# Designing a minibinder for a Motiliproteus flavin reductase

The target is a flavin reductase from Motiliproteus.

Target sequence: MCKVLTPSKETRALRGTFGKYPTGVAVAIAQNDEGELVGMTINSFTSASMVPPLVTWCIDRKAASYCTFANCQGFSLTILSAKQADLAQRFATRGIDKFKDIKLDNSHSIPALAGGSAVMRCHHYRSMLMGDHLILVGLVMDHDQTDKQPLVFAEGQFQRLAS

Starting binder: GAKRFAYTHADLERYMEVYTAVDELEEFLDGPEGDAASAAERAEAARQLREYRVEFARLRALMDQLRN

Predicted complex (target, then binder):
């Protein structure tokens, strides 16, 4: 028999369903109009095009950093390594000084987290409002990678690839 | 204050168009379709590639303002 859930119960159930799809974990960083850094943990990164090199990710309209990312000209994306789960949690936590004592890669005008599995520097090409999220499209100008294993997110938990 | 880059959205769109054109012309000239093409077709592709590469270099320099 098919059950109809209330909207709040359906949202929780759907989040559980989404959680069965393993993702990587990245931290997006941009600057606000005052030049201060904002950053947030994402698991919505997708490569969208190779030619031209486009990537996408999503930000919740209620995120504290929403206005900064919606209006930025560029952002960095650091794909976190398997040993950076604490950073993933840190940049997912509201109301703290996320950048205190954080090691940054300052090779570009918009910094990125140091020590990741990979890093991308993007121009903000366009955005599209889709329900309760904004989809951002980035044009990849520079990227780099390391031999470090990436951090995984699945079933609501940070995890590592089996060795 | 935040660094503001001195390009327009039209520059971004043109960069992507030129990026794609260069990639397509390079793949043509270096691949089996170009190998099978007439000398006239290859010469026209090479001419277009030279022009696009000049524009690409200009747009790349403009877009590369992300570097310190």
């Amino acid at each position: 028999m098919c059950k109809v859930l209330t909207p709040s119960k359906e949202t929780r159930a759907l989040r559980g369903t989404f959680g069965k799809y393993p993702t990587g974990v990245a931290v997006a960083i941009a600057q606000n109009d005052e030049g201060e850094l904002v950053g947030m943990t994402i698991n919505s990164f997708t490569s969208a095009s190779m030619v031209p090199p486009l990537v996408t990710w999503c930000i919740d309209r209620k995120a504290a950093s929403y206005c900064t990312f919606a209006n930025c000209q560029g952002f960095s994306l650091t794909i976190l390594s398997a040993k950076q789960a604490d950073l993933a949690q840190r940049f997912a936590t509201r109301g703290i000084d996320k950048f205190k004592d954080i090691k940054l890669d300052n090779s570009h005008s918009i910094p990125a987290l140091a020590g990741g599995s990979a890093v991308m520097r993007c121009h903000h090409y366009r955005s599209m409002l889709m329900g309760d999220h904004l989809i951002l499209v980035g044009l990849v100008m520079d990227h780099d990678q390391t031999d470090k294993q990436p951090l995984v997110f699945a079933e609501g938990q940070f995890q590592r690839l089996a060795s | 204050g935040a660094k503001r880059f001195a390009y327009t959205h039209a520059d971004l769109e043109r960069y992507m168009e030129v990026y794609t054109a260069v990639d397509e012309l390079e793949e043509f000239l270096d691949g089996p379709e170009g190998d099978a093409a007439s000398a006239a077709e290859r010469a026209e592709a090479a001419r277009q590639l030279r022009e696009y590469r000049v524009e690409f270099a200009r747009l790349r320099a403009l877009m590369d303002q992300l570097r310190n």

None of these binders has been made or tested, so every structure and binding effect here is a prediction.

## The binder's loops and helices

Round 1. Is the combination of G1N, K3E, E13R and D64A something I'd regret ordering?

Prediction: Not really; binding is about the same, so the starting design remains the parent, the best design so far. In the binder's N-terminal loop, N1 only grazes the target, and position 3 moves from target S109 to Q73. On helix 1, E13R gives up a salt bridge to target R126, while D64A on helix 3 removes a negative charge near target D142. Losses and gains may cancel, but the mutations can't be judged separately.

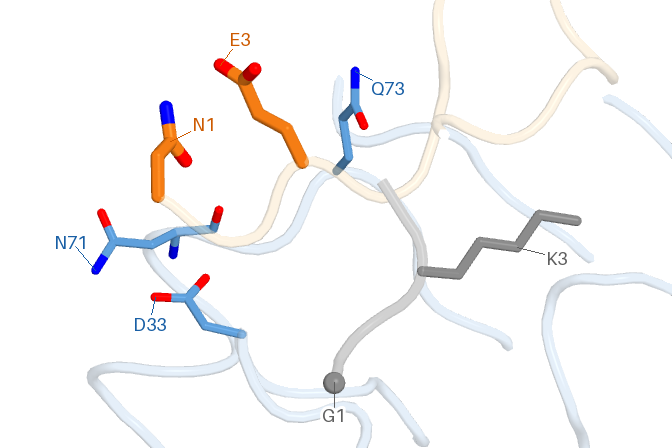
G1N and K3E near target D33, N71 and Q73, with the old binder laid onto the new pose; old side chains are gray, new ones orange and target residues blue. Here and below, any dashes link polar atoms that lie close in one sampled model; the text counts only contacts that most of the models share.

Round 2. True or false: L12M with Q65H would cost the binder some of its binding.

Prediction: False; it gains binding, and this variant becomes the parent. On helix 1, L12 rested against target H123, whereas the longer, more flexible methionine lies against Y125. In the C-terminal loop, Q65 only brushed target S109, and H65 makes a backbone hydrogen bond to it. Either change could be responsible, and together they come out ahead even though binder F5 loses contact with target H123.

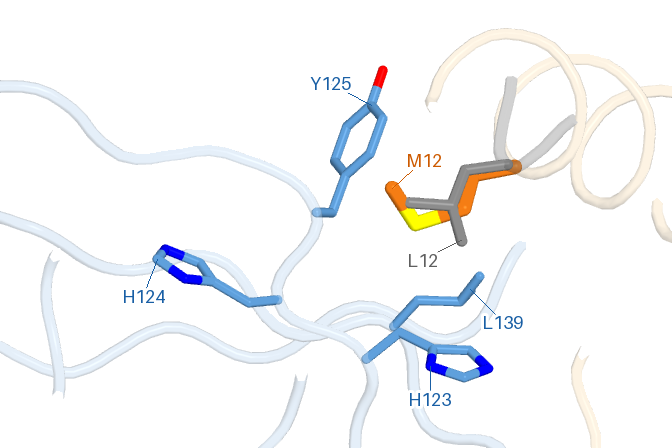
L12M beside target H123, H124, Y125 and L139.

Round 3. If we introduced H9N, D23E, M63Q and L66A, should we expect the binder to improve?

Prediction: No, expect a steep decline; the parent stays. The variant can't be placed reliably on the target, so only the old contacts are informative. On helix 1, H9 met target Y125 and D23 met V51. M63 on helix 3 lay against target H123 and M141, and L66 in the tail against H108. Replacing those last two greasy side chains with a polar one and a small one is a plausible cause, though untested on its own.

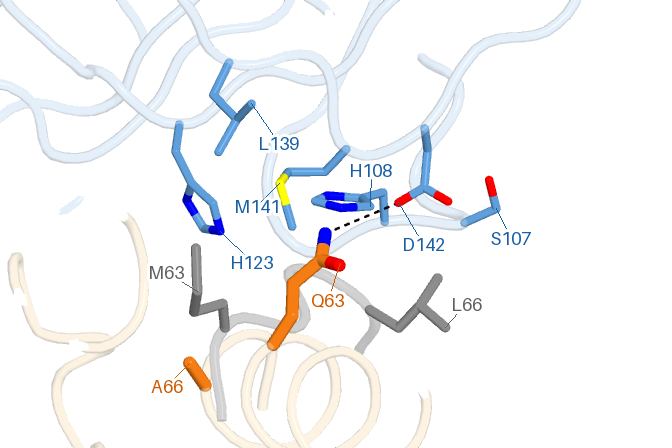
M63Q and L66A with target S107, H108, H123, L139, M141 and D142.

Round 4. Does the E13D variant represent an improvement in binding?

Prediction: No, a regression, and it is dropped. Aspartate keeps the charge and the hydrogen bond to target Y125. Being one carbon shorter, it loses the packing on that ring and the salt bridge to target R126. Reach may matter, but the bridge also vanished in round 1 without a net penalty, so it is unlikely to be the whole explanation.

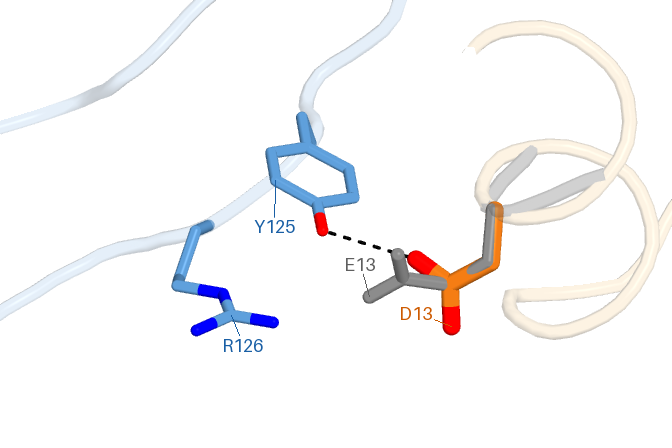
E13D beside target Y125 and R126.

## Around target Q73, H123 and Y125

Round 5. Would I regret ordering A2S with F5L?

Prediction: Probably; binding gets worse, and the parent stays. Both sit in the N-terminal loop. A2 only skimmed the target from Q31 to G35, and serine finds no lasting contact. F5 lay against target Q73 and made a backbone hydrogen bond to it, while leucine hardly reaches that residue. The flat ring may help seat the loop, although A2S could contribute to the loss.

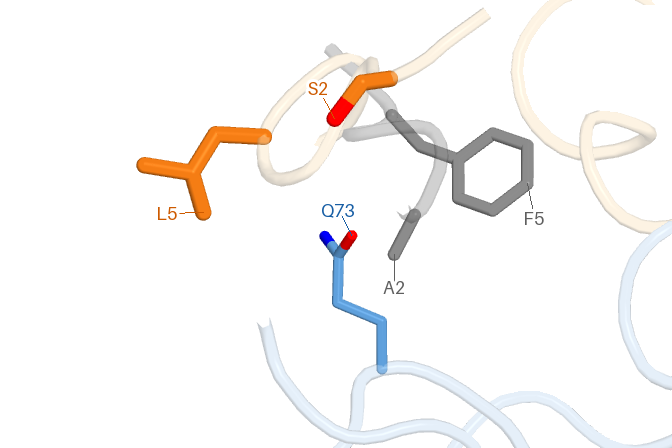
F5L and A2S with target Q73, the old binder laid onto the new pose.

Round 6. True or false: A2Q with F5T would weaken binding.

Prediction: True, binding is lost, so neither is kept. The longer Q2 now rests on target Q31, but the small, branched T5 gives up both the packing and the backbone hydrogen bond at target Q73. With different replacements at position 2 and the same result, suspicion falls on the missing phenylalanine.

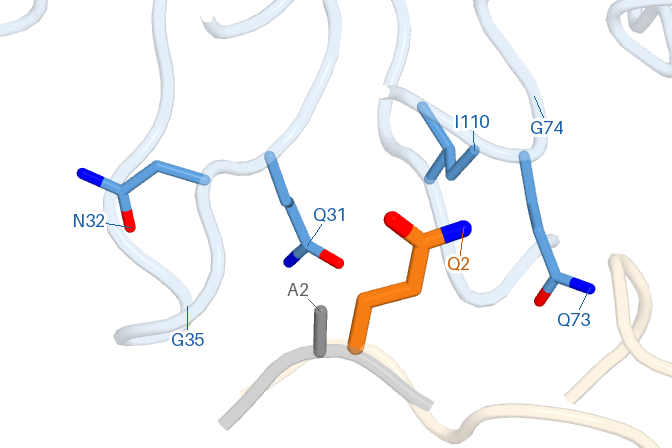
A2Q with target Q31, N32, G35, Q73, G74 and I110.

Round 7. If we introduced H9R, should we expect better binding?

Prediction: No, expect no meaningful change; the parent stays. Near the start of helix 1, histidine leaned on target Y125, while arginine hydrogen-bonds to that residue's backbone. Binder M12 also picks up target L139, but binder E13 loses its hold on Y125 and R126. It looks like an even trade.

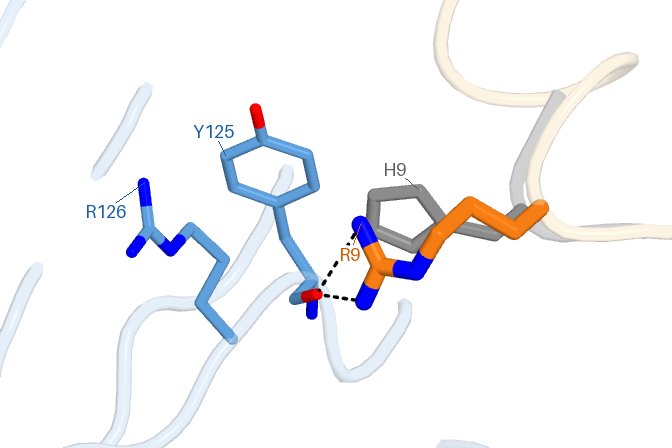
H9R beside target Y125 and R126.

Round 8. Is the Y7A variant an improvement in binding?

Prediction: No, a large regression, and it is discarded. From the loop just before helix 1, Y7 packed against target H123 and hydrogen-bonded to both H123 and the backbone of Q73. Alanine has neither ring nor hydroxyl and keeps none of this. The salt bridge from binder E13 to target R126 goes too. This single mutation suggests that Y7 is an anchor.

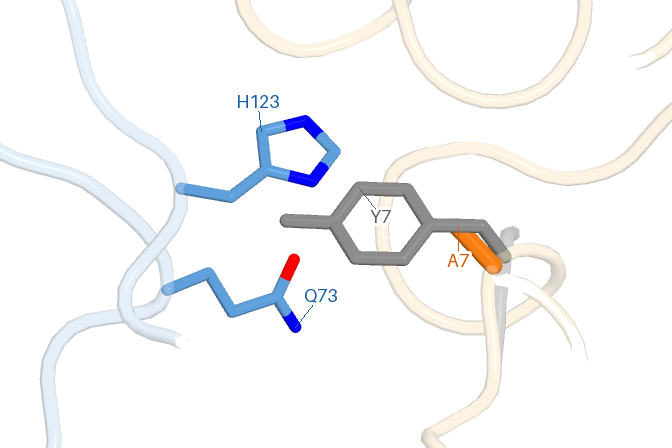
Y7A with target Q73 and H123.

Round 9. Is the set of Y7H, Y19F, R60D and L66K something I'd regret ordering?

Prediction: Probably; binding gets far worse, and the parent stays. No trustworthy pose emerges. The mutations replace the Y7 anchor, the hydroxyl of Y19 on helix 1 near target V51, P52 and P53, and the leucine against target H108. On helix 3, R60 had contacted target M141 and formed a salt bridge with D142, which an aspartate would be expected to repel. Any of these could share the blame.

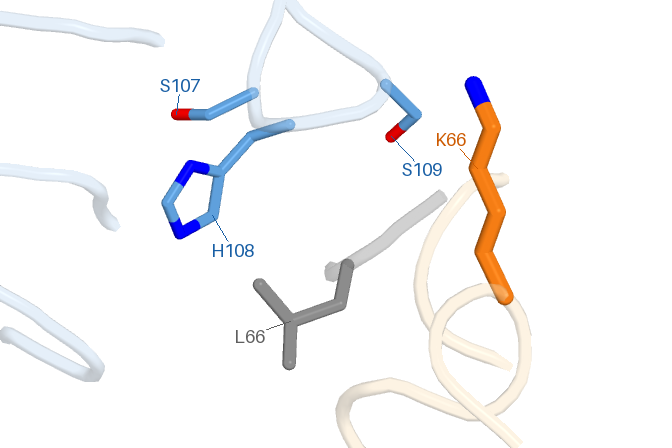
L66K near target S107, H108 and S109, with the variant laid onto the earlier design's pose.

## Helix 1 and its surroundings

Round 10. True or false: D23Y would cost the binder some of its binding.

Prediction: False; it gains binding and becomes the parent. Both side chains at this helix 1 position touch target V51, but an aromatic ring probably suits a nonpolar valine better than a charged carboxylate does. The effect may be partly indirect, since binder F5 now packs against target I110 and H123, and M12 against L139. Meanwhile, binder M63 and H65 lose backbone hydrogen bonds, and R67 leaves target H108.

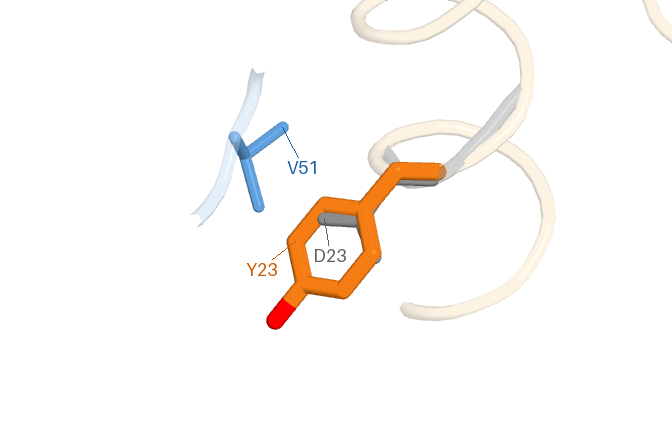
D23Y beside target V51.

Round 11. If we introduced A43E, should we expect the binder to improve?

Prediction: No, expect essentially no change, and the parent stays. Position 43 is on helix 3, and neither alanine nor glutamate makes lasting contact with the target, so the new charge has no evident partner there.

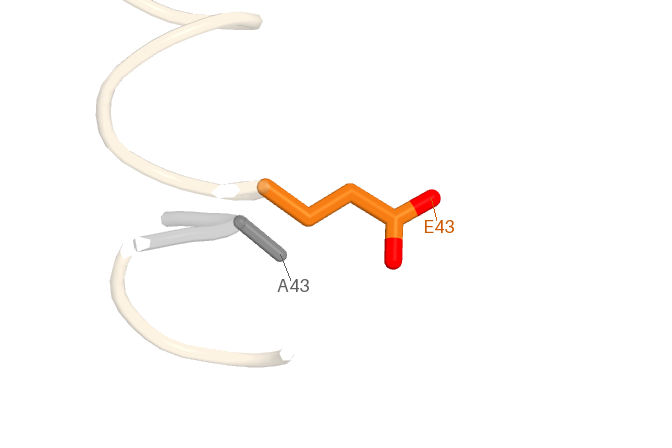
A43E, with no target residue close enough to draw.

Round 12. Does A6V represent an improvement in binding?

Prediction: No, a regression, so alanine stays. Neither residue holds a contact with the target, which leaves the result unexplained by the interface. One guess is that branched valine alters the loop between binder F5 and Y7.

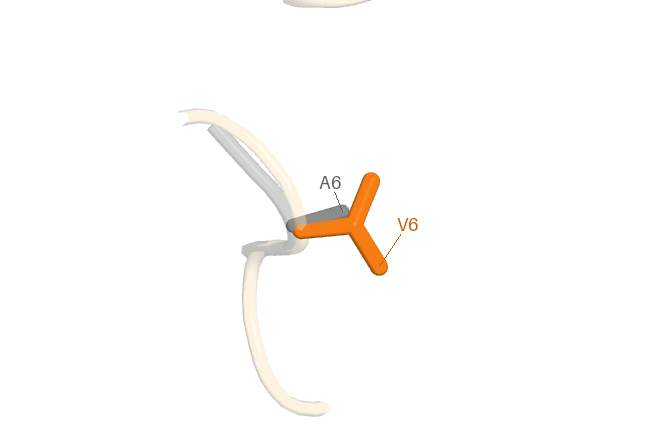
A6V, with no target residue close enough to draw.

Round 13. Would I regret ordering G1R, H9R, V22I and A39P together?

Prediction: No, binding improves, and this variant becomes the parent. R9 now hydrogen-bonds to the backbone of target Y125 while keeping the packing that histidine had, though binder M12 loses target L139. At the N-terminus, R1 only brushes the target's acidic D33 and E34, where a positive charge might help. Positions 22 on helix 1 and 39 on helix 3 stay out of contact. H9R alone was neutral on an earlier parent, so the credit goes to the group.

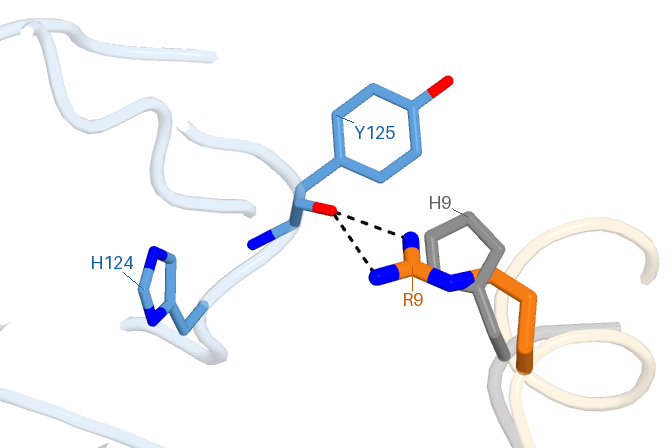
H9R beside target H124 and Y125.

## The binder's aromatic side chains

Round 14. True or false: F5L, R9K, M16A and Y23F together would reduce binding.

Prediction: True, a great deal of binding is lost, and all are dropped. L5 keeps target Q73 and H123 but misses I110, and K9 lets go of Y125. In the middle of helix 1, M16 spanned target P52, L54, Y125 and L139, whereas alanine reaches only P52 and Y125. F23 still meets target V51, but the salt bridge from binder R4 to target D33 disappears. Thinner hydrophobic packing is a likely cause, though no mutation is isolated.

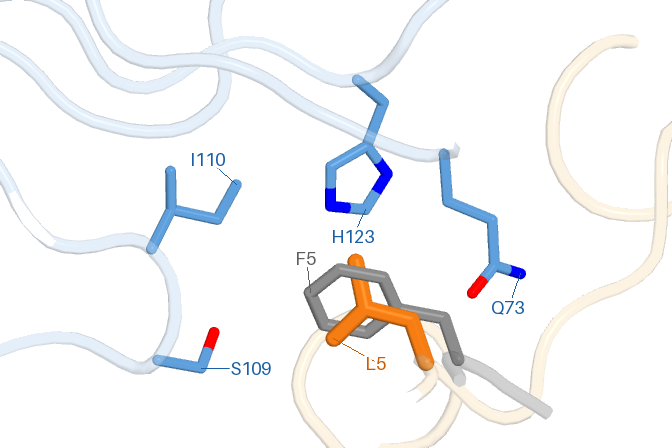
F5L with target Q73, S109, I110 and H123.

Round 15. If we introduced Y19I and Y23W, should we expect an improvement?

Prediction: No, expect a sharp decline; the parent stays. Y19 lay across target V51, P52 and P53, and prolines make good partners for an aromatic face. The shorter isoleucine only grazes V51 and P53. W23 still packs against target V51, so position 19 is the clearer suspect, although tryptophan's bulk may also hurt.

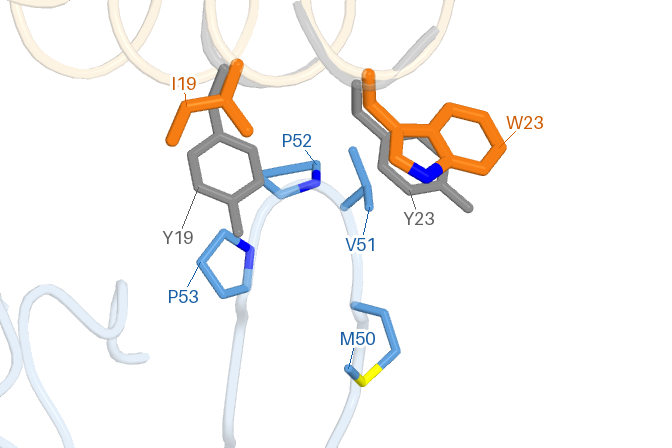
Y19I and Y23W with target M50, V51, P52 and P53.

Round 16. Does the F5I variant improve binding?

Prediction: No, it is a large regression and is not kept. The backbone hydrogen bond to target Q73 survives, but the packing against Q73, I110 and H123 is gone, as is the salt bridge from binder R4 to target D33. Binder M63 regains a backbone hydrogen bond to target H123, which doesn't make up the loss. Isoleucine is hydrophobic too, so phenylalanine's size and flat shape seem to be what count.

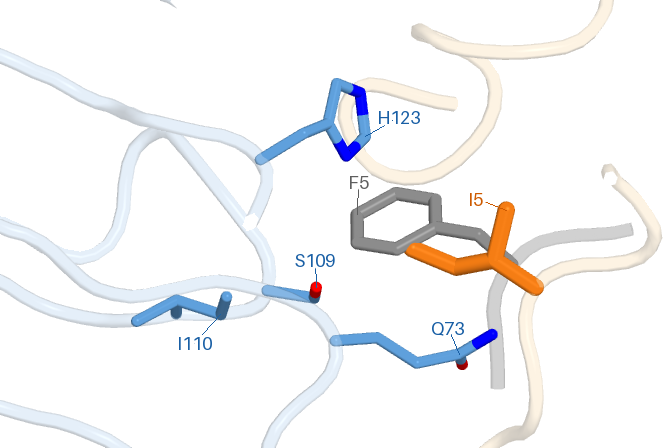
F5I with target Q73, S109, I110 and H123.

Round 17. Is F5H with Y19L something I'd regret ordering?

Prediction: Probably; binding gets much worse, and the parent stays. Histidine's smaller, more polar ring keeps only the backbone hydrogen bond to target Q73. L19 holds target P53 but loses V51 and P52, and binder R9 stops packing on target Y125. New contacts from binder M12, L66 and R67 don't compensate. Either lost ring could account for the drop.

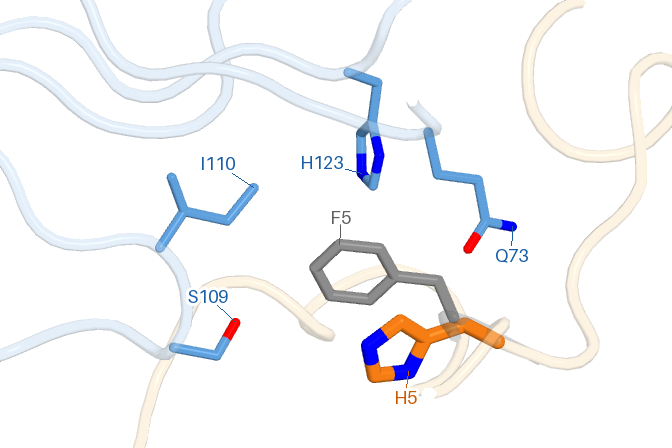
F5H with target Q73, S109, I110 and H123.

Round 18. True or false: Y7F would cost the binder some of its binding.

Prediction: True, binding is lost, and tyrosine stays. Phenylalanine still packs against target H123 but lacks the hydroxyl to hydrogen-bond with it. The penalty is milder than Y7A's on an earlier parent, suggesting that ring and hydroxyl both contribute.

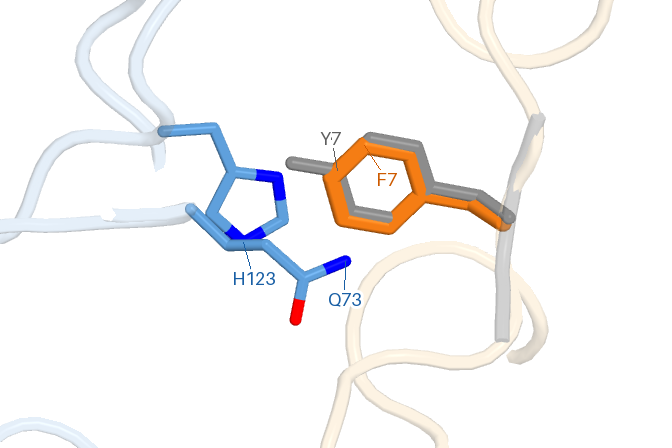
Y7F with target Q73 and H123.

## The interface as a whole

The best design comes from round 13 and carries G1R, H9R, L12M, V22I, D23Y, A39P and Q65H. It is predicted to bind far better than the starting design, with a confidently modelled interface.

Final binder: RAKRFAYTRADMERYMEVYTAIYELEEFLDGPEGDAASPAERAEAARQLREYRVEFARLRALMDHLRN

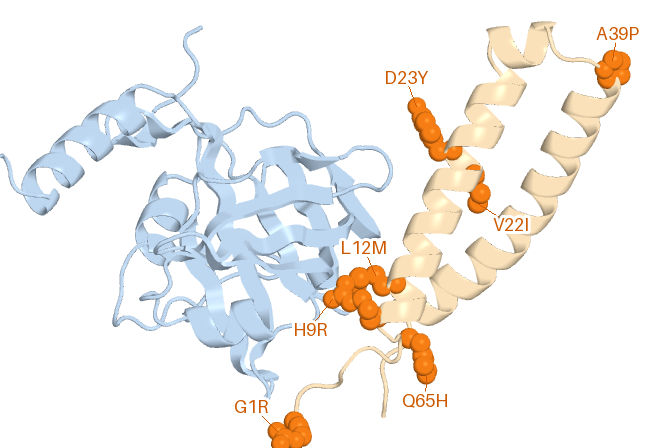
The final complex, with the target pale blue, the binder pale orange and side chains that differ from the start as orange spheres.

In the binder's N-terminal loop, the predictions favor phenylalanine at 5, against target Q73, I110 and H123, and tyrosine at 7, offering H123 both a ring and a hydrogen bond. These have the most direct support from single mutations, along with tyrosine over aspartate at 23, beside target V51.

Along helix 1, the favored design covers the target's nonpolar patch with large side chains: Y19 over V51, P52 and P53, M16 across P52, L54, Y125 and L139, and Y15 on L139 and M141. Binder R9 and M12 meet target Y125, and on helix 3, M63 rests on target H123 and M141. Binder R4 and R60 supply positive charges for target D33 and D142. These positions were changed only in groups or never, apart from the neutral H9R, so their individual worth is less certain.

The predictions argue against shrinking the aromatics at 5 and 7, shortening E13 to aspartate, or putting valine at 6. More tentatively, they discourage aliphatic residues at 19, small or polar ones at 16 and 63, and an acid at 60.